# Substitutions in a minibinder for a putative invertase inhibitor

The target, a putative invertase inhibitor from Telopea speciosissima: MELIIENATKIGSRIKELWTDKKYGRDAKHVLQVCDEVYSNAVVDTIQAIDEFKSKDYFVASTLVDSVQTDATTCEDEFEEAGLKSPLTIEDNYFYQLTSIAITITEIVL

The starting binder, 74 residues long: QELAEILLEAFENIESPEELIKLRQALMKFLRNKNPELYERFKKRFGKGPGASDDDDEDVFVITPEMLKELLNS

Predicted complex (target, then binder):
């Protein structure tokens, strides 16, 4: 679970680097702002999911990680909707796999 | 259960992308044997990564070593 937080934080830092890159126009920067918001929310939700795992509330923890995964796909969806090439496709894919592992584990214990 | 704690500890102790791939493969093999219906749901949900092959019956999403190197070098 902490690995998910570490990766969401690293993606947030990369978004901030891309934000300052002058090759990205206003449309790309708006999508990057959405991406930053969803990964910030993902960190918060993952912290809560860890707490729920510790309390053995596995159903609630699974729901939170599922929500975290949905937040991660929003970034790629926003780039696609804007008709822009995503600079975060590899990072978003890796984060998706991390959350999928966490979801699989929570479903095994239910 | 004790299996769940072992799996969570392994997940939290992942130090490299290669370990992540191995853990995911092991989890999907376990799930295919234990709960085939849930396995099919997660296979669909994961989708197939760039390294996936239709000839592989494992049906496990795999990050390629090249994708992992790009992530680490970016």
């Amino acid at each position: 679970m902490e690995l998910i937080i570490e990766n969401a934080t690293k993606i947030g830092s990369r978004i901030k680097e891309l934000w300052t890159d002058k090759k990205y126009g206003r449309d790309a920067k708006h999508v990057l702002q959405v991406c930053d918001e969803v990964y910030s929310n993902a960190v918060v939700d993952t912290i809560q999911a860890i707490d729920e795992f510790k309390s053995k509330d596995y159903f609630v923890a699974s729901t939170l990680v599922d929500s975290v995964q949905t937040d991660a796909t929003t970034c790629e969806d926003e780039f696609e909707e804007a008709g822009l090439k995503s600079p975060l496709t590899i990072e978003d894919n890796y984060f998706y796999q991390l959350t999928s592992i966490a979801i699989t584990i929570t479903e095994i214990v239910l | 259960q004790e299996l769940a704690e072992i799996l969570l500890e392994a997940f939290e102790n992942i130090e490299s992308p290669e370990e992540l791939i191995k853990l995911r493969q092991a989890l999907m093999k376990f799930l295919r044997n234990k709960n085939p219906e849930l396995y099919e749901r997660f296979k669909k949900r994961f989708g197939k990564g760039p390294g996936a092959s239709d000839d592989d019956d494992e049906d496990v999403f795999v990050i390629t070593p090249e994708m992992l190197k790009e992530l680490l070098n970016s």

The site on the target is mostly helical. It includes nonpolar residues such as Leu3, Phe53, Ile101, Ile105 and Ile108, alongside polar and charged ones such as Lys56, Gln97 and Glu107. All structures and binding outcomes here are computed predictions, not laboratory measurements.

Each design alters the working design, meaning the best binder so far, and is compared with it. Initially that is the starting binder, which has no reliable predicted placement on the target.

## Ala4→Val and Leu8→Met

Problem: Do Ala4→Val and Leu8→Met leave predicted affinity unchanged?

Solution: No, predicted affinity increases, and this becomes the working design. In the binder's first helix, Val4 now rests against target Phe53, Tyr58, Ile108 and Val109, and Met8 against target Met1, Phe53 and Ile105. Covering this hydrophobic patch probably helps, though neither substitution can be credited alone.

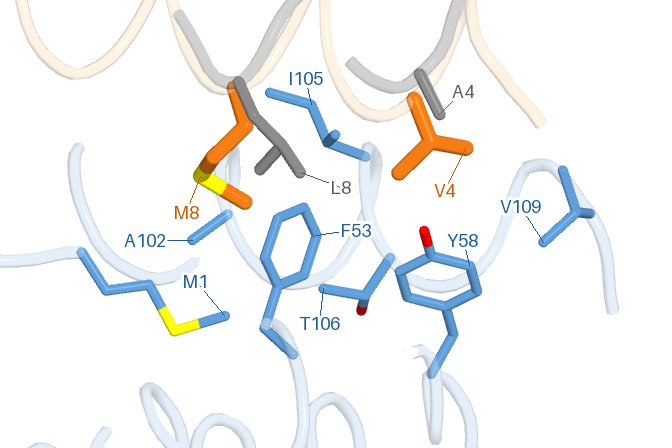
Ala4→Val and Leu8→Met, old side chains gray and new ones orange, with target residues including Phe53, Tyr58 and Ile105 in blue. Only one of the repeated predictions is pictured each time, with dashes for its possible hydrogen bonds; the text goes by what most predictions agree on, which may be fewer bonds.

## Glu5→His

Problem: With Glu5→His, does the binder hold the target any differently?

Solution: Not really; the predicted hold is about the same, and Glu5 stays. Histidine gives up a salt bridge with target Lys56 but meets target Phe53 and hydrogen-bonds to Tyr58, apparently an even trade.

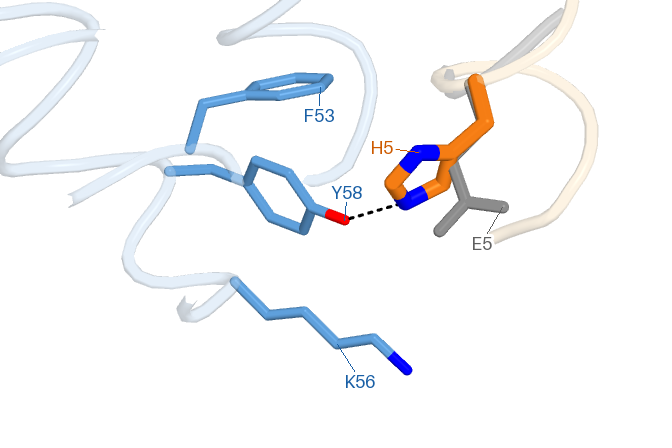
Glu5→His with target Phe53, Lys56 and Tyr58.

## Glu12→Tyr

Problem: Which direction does binding move with Glu12→Tyr?

Solution: Sharply downward in the prediction. Binder Glu12 hydrogen-bonds to the backbone of target Met1, Glu2 and Leu3, despite Glu2's like charge. With tyrosine, no dependable placement emerges, probably because a bulky ring cannot reproduce the carboxylate's bonds.

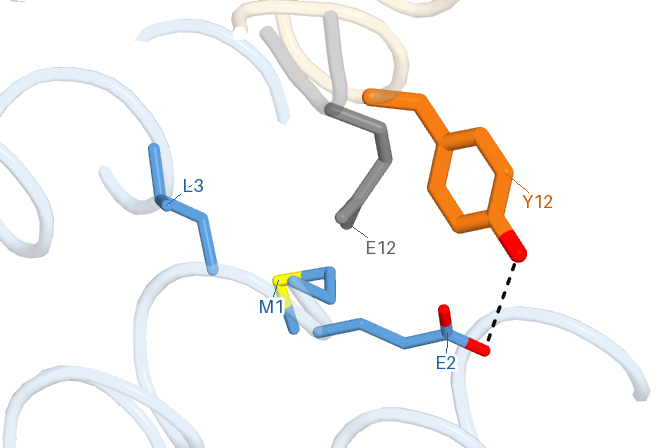
Glu12→Tyr with target Met1, Glu2 and Leu3.

## Phe46→Tyr

Problem: Does Phe46→Tyr leave affinity intact?

Solution: Yes, predicted affinity is essentially intact, and the working design stands. Both rings, in the binder's third helix, lie against target Ser100 and Ile101. Tyrosine adds packing and a hydrogen bond with target Gln97, without evident benefit.

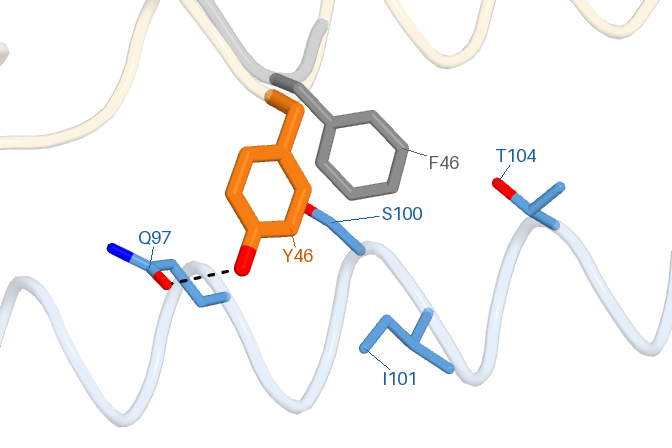
Phe46→Tyr with target Gln97, Ser100 and Ile101.

## Met8→Gln

Problem: If we swap in Met8→Gln, does the binder's hold change?

Solution: Yes, the modelled hold weakens. Glutamine keeps target Phe53 but loses Met1 and Ile105, suggesting that a polar amide suits this patch less than similarly sized methionine. Binder Val4 and Phe11 also lose target Tyr58 and Leu3 respectively, although binder Leu31 gains target Ile108.

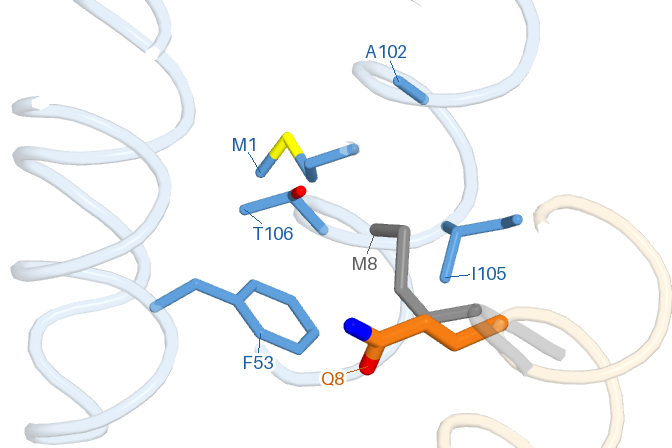
Met8→Gln with target Met1, Phe53 and Ile105.

## Phe11→Glu

Problem: Which way does binding move with Phe11→Glu?

Solution: Predicted binding falls steeply. From the first helix, binder Phe11 nestles among target Leu3, Ile4, Leu98, Ile101 and Ala102. Glutamate leaves the binder without a convincing placement, probably because burying a charge among nonpolar side chains is costly.

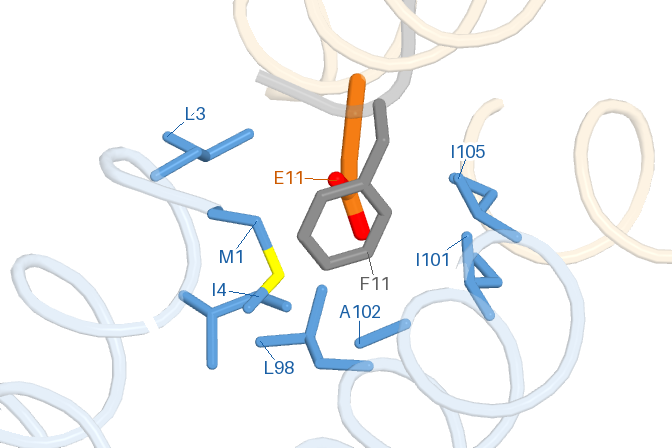
Phe11→Glu with target Leu3, Ile4, Leu98, Ile101 and Ala102.

## Ser16→Tyr and Met67→Phe

Problem: Do Ser16→Tyr and Met67→Phe preserve affinity?

Solution: No, predicted affinity drops. Binder Ser16, in a loop, grazes target Tyr94, and binder Met67, in the fourth helix, grazes target Ile90. Neither aromatic replacement keeps a steady contact. Other contacts shift in both directions, so the cause is unclear.

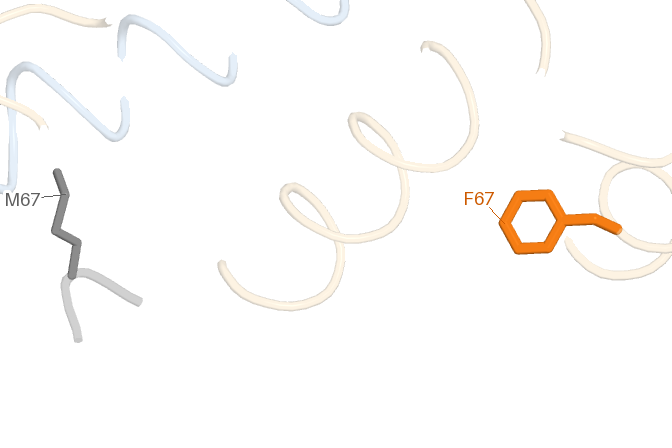
Met67→Phe, with the old binder laid onto the new pose and no target residue near enough to draw.

## Phe11→Gly and Leu27→Tyr

Problem: With Phe11→Gly and Leu27→Tyr, does the binder hold on differently?

Solution: Yes, its predicted hold is far weaker, with no reliable bound arrangement. Glycine removes the ring that sits between target Leu3 and Ile101, while tyrosine enlarges a second-helix residue lying against target Thr104. Either could be responsible.

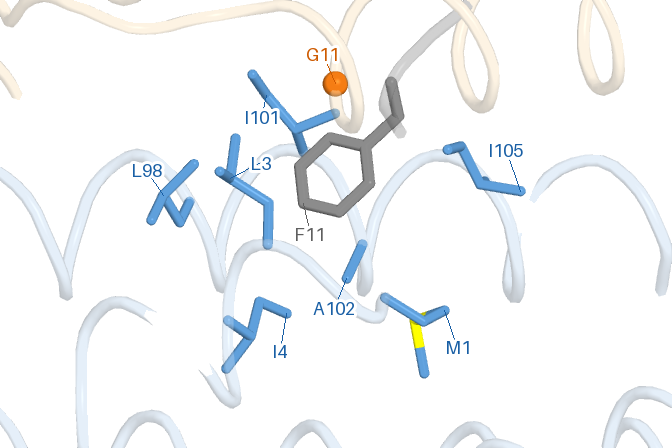
Phe11→Gly with target Leu3, Ile4, Leu98 and Ile101.

## Leu27→Tyr

Problem: Where does binding go with Leu27→Tyr alone?

Solution: Far downward in the prediction. Even with binder Phe11 present, the placement becomes uncertain. The space leucine occupies beside target Thr104 may be too tight for tyrosine. The preceding design therefore cannot reveal what glycine itself costs.

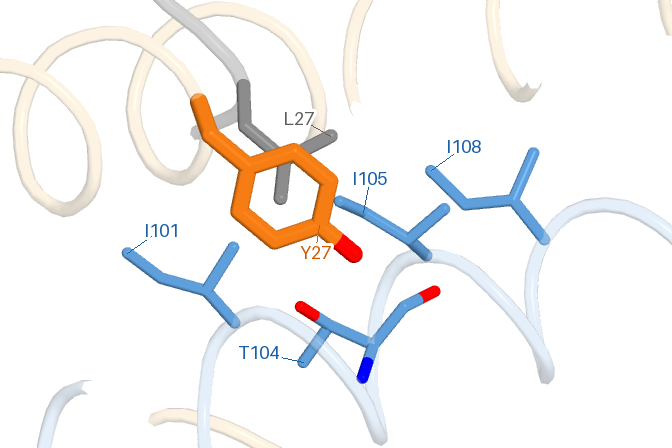
Leu27→Tyr with target Ile101, Thr104, Ile105 and Ile108.

## Phe46→Thr

Problem: Does Phe46→Thr leave affinity as it is?

Solution: No, predicted affinity actually increases, and Thr46 joins the working design. Phenylalanine presses on target Ser100 and Ile101, whereas threonine only brushes Gln97 and Ser100. A small polar side chain may fit more easily than either ring tried here, but the contacts do not explain the gain.

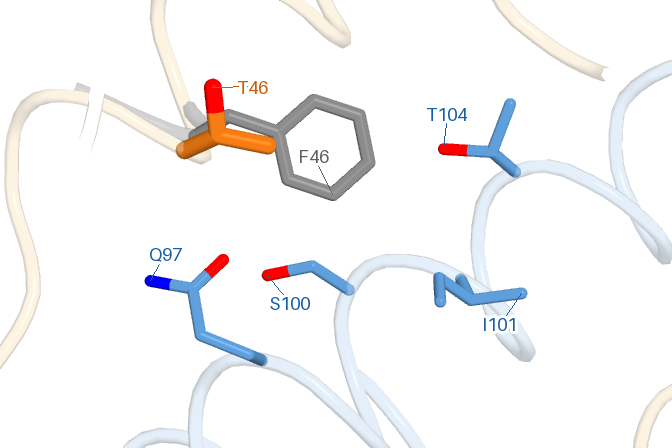
Phe46→Thr with target Gln97, Ser100 and Ile101.

## Asn35→Val and Pro50→Lys

Problem: If we swap in Asn35→Val and Pro50→Lys, does the hold change?

Solution: Yes, the modelled hold is much weaker. Binder Pro50 lies against target Ala72, Thr73, Glu76, Asp92, Asn93 and Tyr96, with a backbone hydrogen bond to Asn93; binder Asn35 merely skims target Ile108. Both loop positions lose these contacts, and second-helix packing loosens. Losing the compact, rigid proline seems the likelier cause, but it is not tested alone.

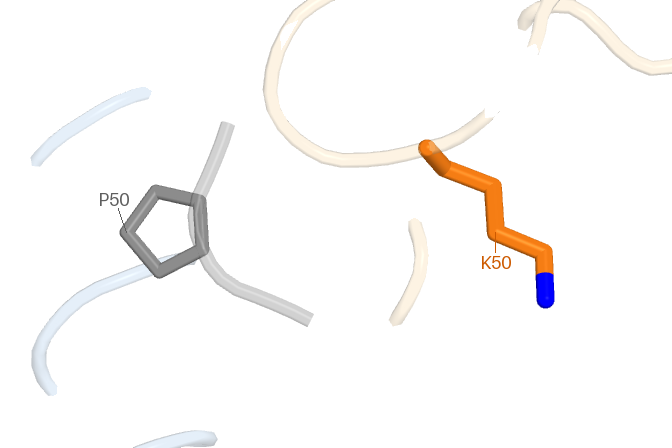
Pro50→Lys, with the old binder laid onto the new pose and no target residue near enough to draw.

## Leu7→Arg

Problem: Which direction does binding take with Leu7→Arg?

Solution: Predicted binding goes steeply downward. Binder Leu7 leans on target Ile105, and with arginine no trustworthy placement remains. A long, charged side chain probably suits this hydrophobic surface poorly.

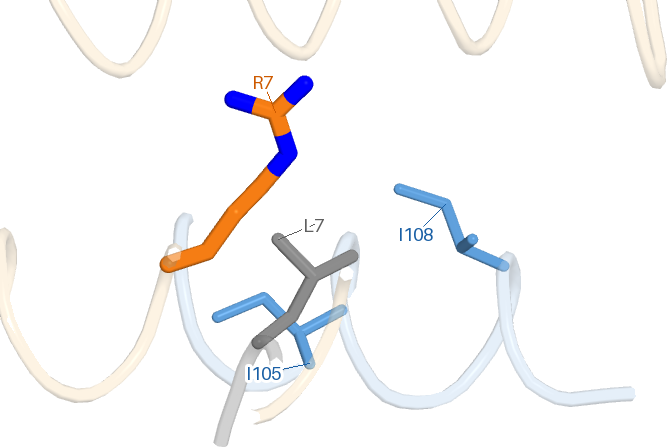
Leu7→Arg with target Ile105 and Ile108.

## Leu38→Ile and Leu68→Ala

Problem: Do Leu38→Ile and Leu68→Ala leave affinity intact?

Solution: No, computed affinity drops. In the third helix, binder Leu38 reaches target Thr104, Glu107 and Ile108; isoleucine, which branches nearer the backbone, keeps only Glu107. Binder position 68 has no lasting target contact either way, but alanine could disturb the binder's own packing, so either substitution may contribute.

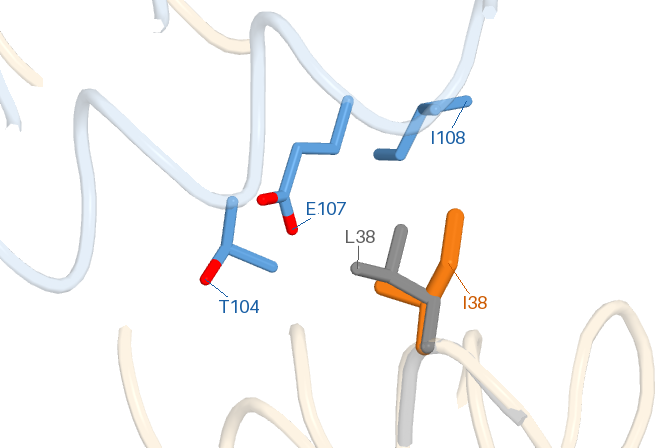
Leu38→Ile with target Thr104, Glu107 and Ile108.

## Gln1→Ser

Problem: With Gln1→Ser, does the binder hold on any differently?

Solution: Yes, it is predicted to hold on better, and Ser1 is carried forward. At the binder's tip, glutamine makes a backbone hydrogen bond to target Tyr58 and rests on Val109. Serine only grazes both, so these contacts leave the improvement unexplained.

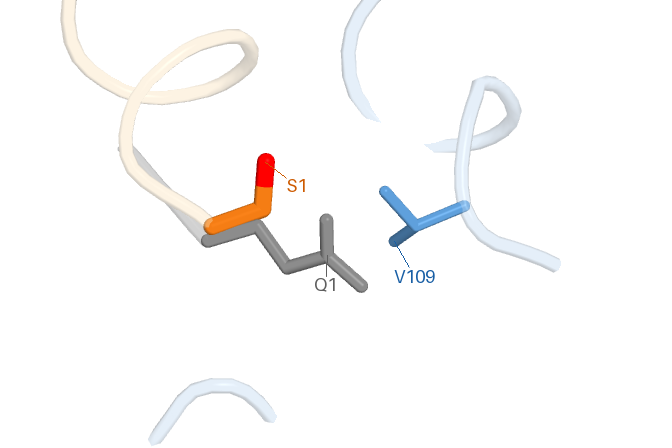
Gln1→Ser with target Val109.

## Glu15→Gly and Gly49→Ala

Problem: Which way does binding move with Glu15→Gly and Gly49→Ala?

Solution: Nowhere much; predicted binding stays flat, and neither loop substitution is kept. Binder position 15 makes no steady target contact before or after. Alanine's added methyl group reaches target Tyr96 without a net gain for the pair.

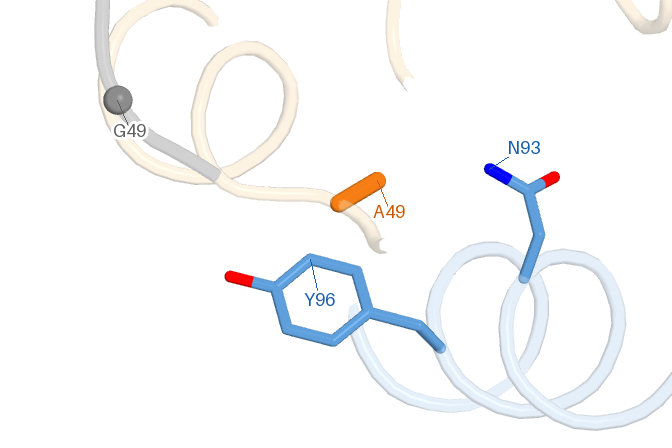
Gly49→Ala with target Asn93 and Tyr96, the old binder laid onto the new pose.

## Leu20→Met and Asp57→Val

Problem: Do Leu20→Met and Asp57→Val leave affinity unchanged?

Solution: No, predicted affinity increases, and both enter the working design. In the second helix, binder Met20 meets the same target residues as leucine: Tyr94, Gln97, Leu98 and Ile101. Binder loop position 57 still has no steady target contact, while binder Ser1 settles against target Tyr58. Flexible methionine may fit better, but the contacts do not establish which substitution helps.

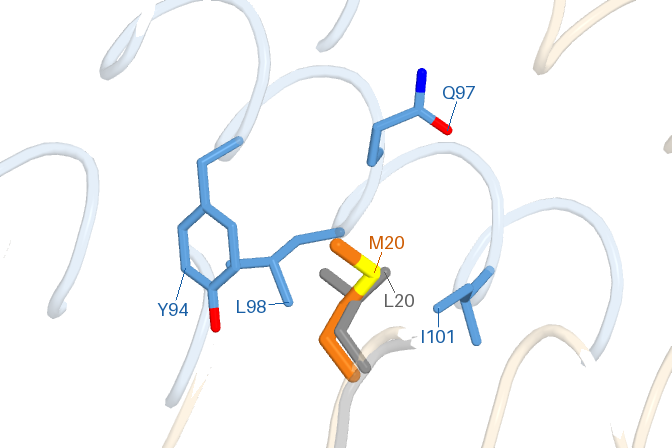
Leu20→Met with target Tyr94, Gln97, Leu98 and Ile101.

## Arg41→Gln and Phe61→Trp

Problem: If we swap in Arg41→Gln and Phe61→Trp, does the hold change?

Solution: Yes, the predicted hold weakens. Binder Arg41 forms a salt bridge with target Glu107, which neutral glutamine scarcely reaches. Binder Pro50 also loses target Asp92. Neither ring at binder position 61 steadily contacts the target, so the lost charge pair is the likelier cause, though it is not isolated.

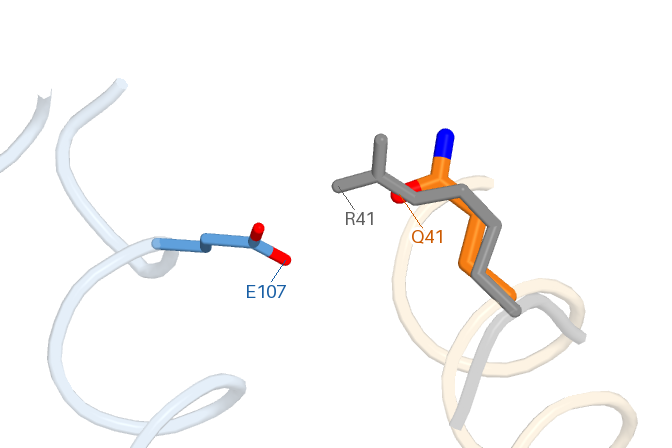
Arg41→Gln with target Glu107.

## What does this target want from a binder?

The best design carries Gln1→Ser, Ala4→Val, Leu8→Met, Leu20→Met, Phe46→Thr and Asp57→Val. It is predicted to bind far better than the start, with a confidently modelled interface.

Its sequence: SELVEILMEAFENIESPEEMIKLRQALMKFLRNKNPELYERFKKRTGKGPGASDDDVEDVFVITPEMLKELLNS

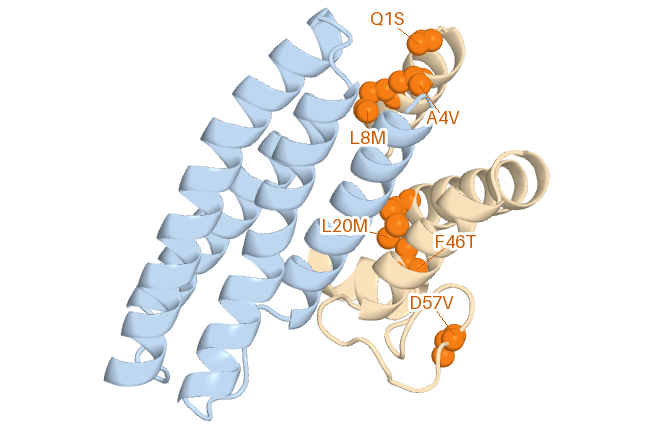
The final complex, target pale blue and binder pale orange, with side chains that differ from the start as orange spheres.

The predictions favor a nonpolar face on the binder's first helix, where Val4, Leu7, Met8 and Phe11 cover the target surface around Leu3, Phe53, Ile101 and Ile105. Binder Met20, Leu27, Leu38 and the untested Phe42 extend that packing along the target helix from Tyr94 to Ile108.

Around this core, they favor a carboxylate at binder position 12 for the backbone of the target's first residues, arginine at binder position 41 opposite target Glu107, and proline at binder position 50 beside target Asn93 and Tyr96. The last two preferences rest on paired substitutions. Small polar side chains, serine and threonine, fare best among those tried at binder positions 1 and 46.

They disfavor charge at binder positions 7 and 11, a polar amide at 8, and tyrosine at 12 or 27. An added contact alone does not guarantee stronger predicted binding.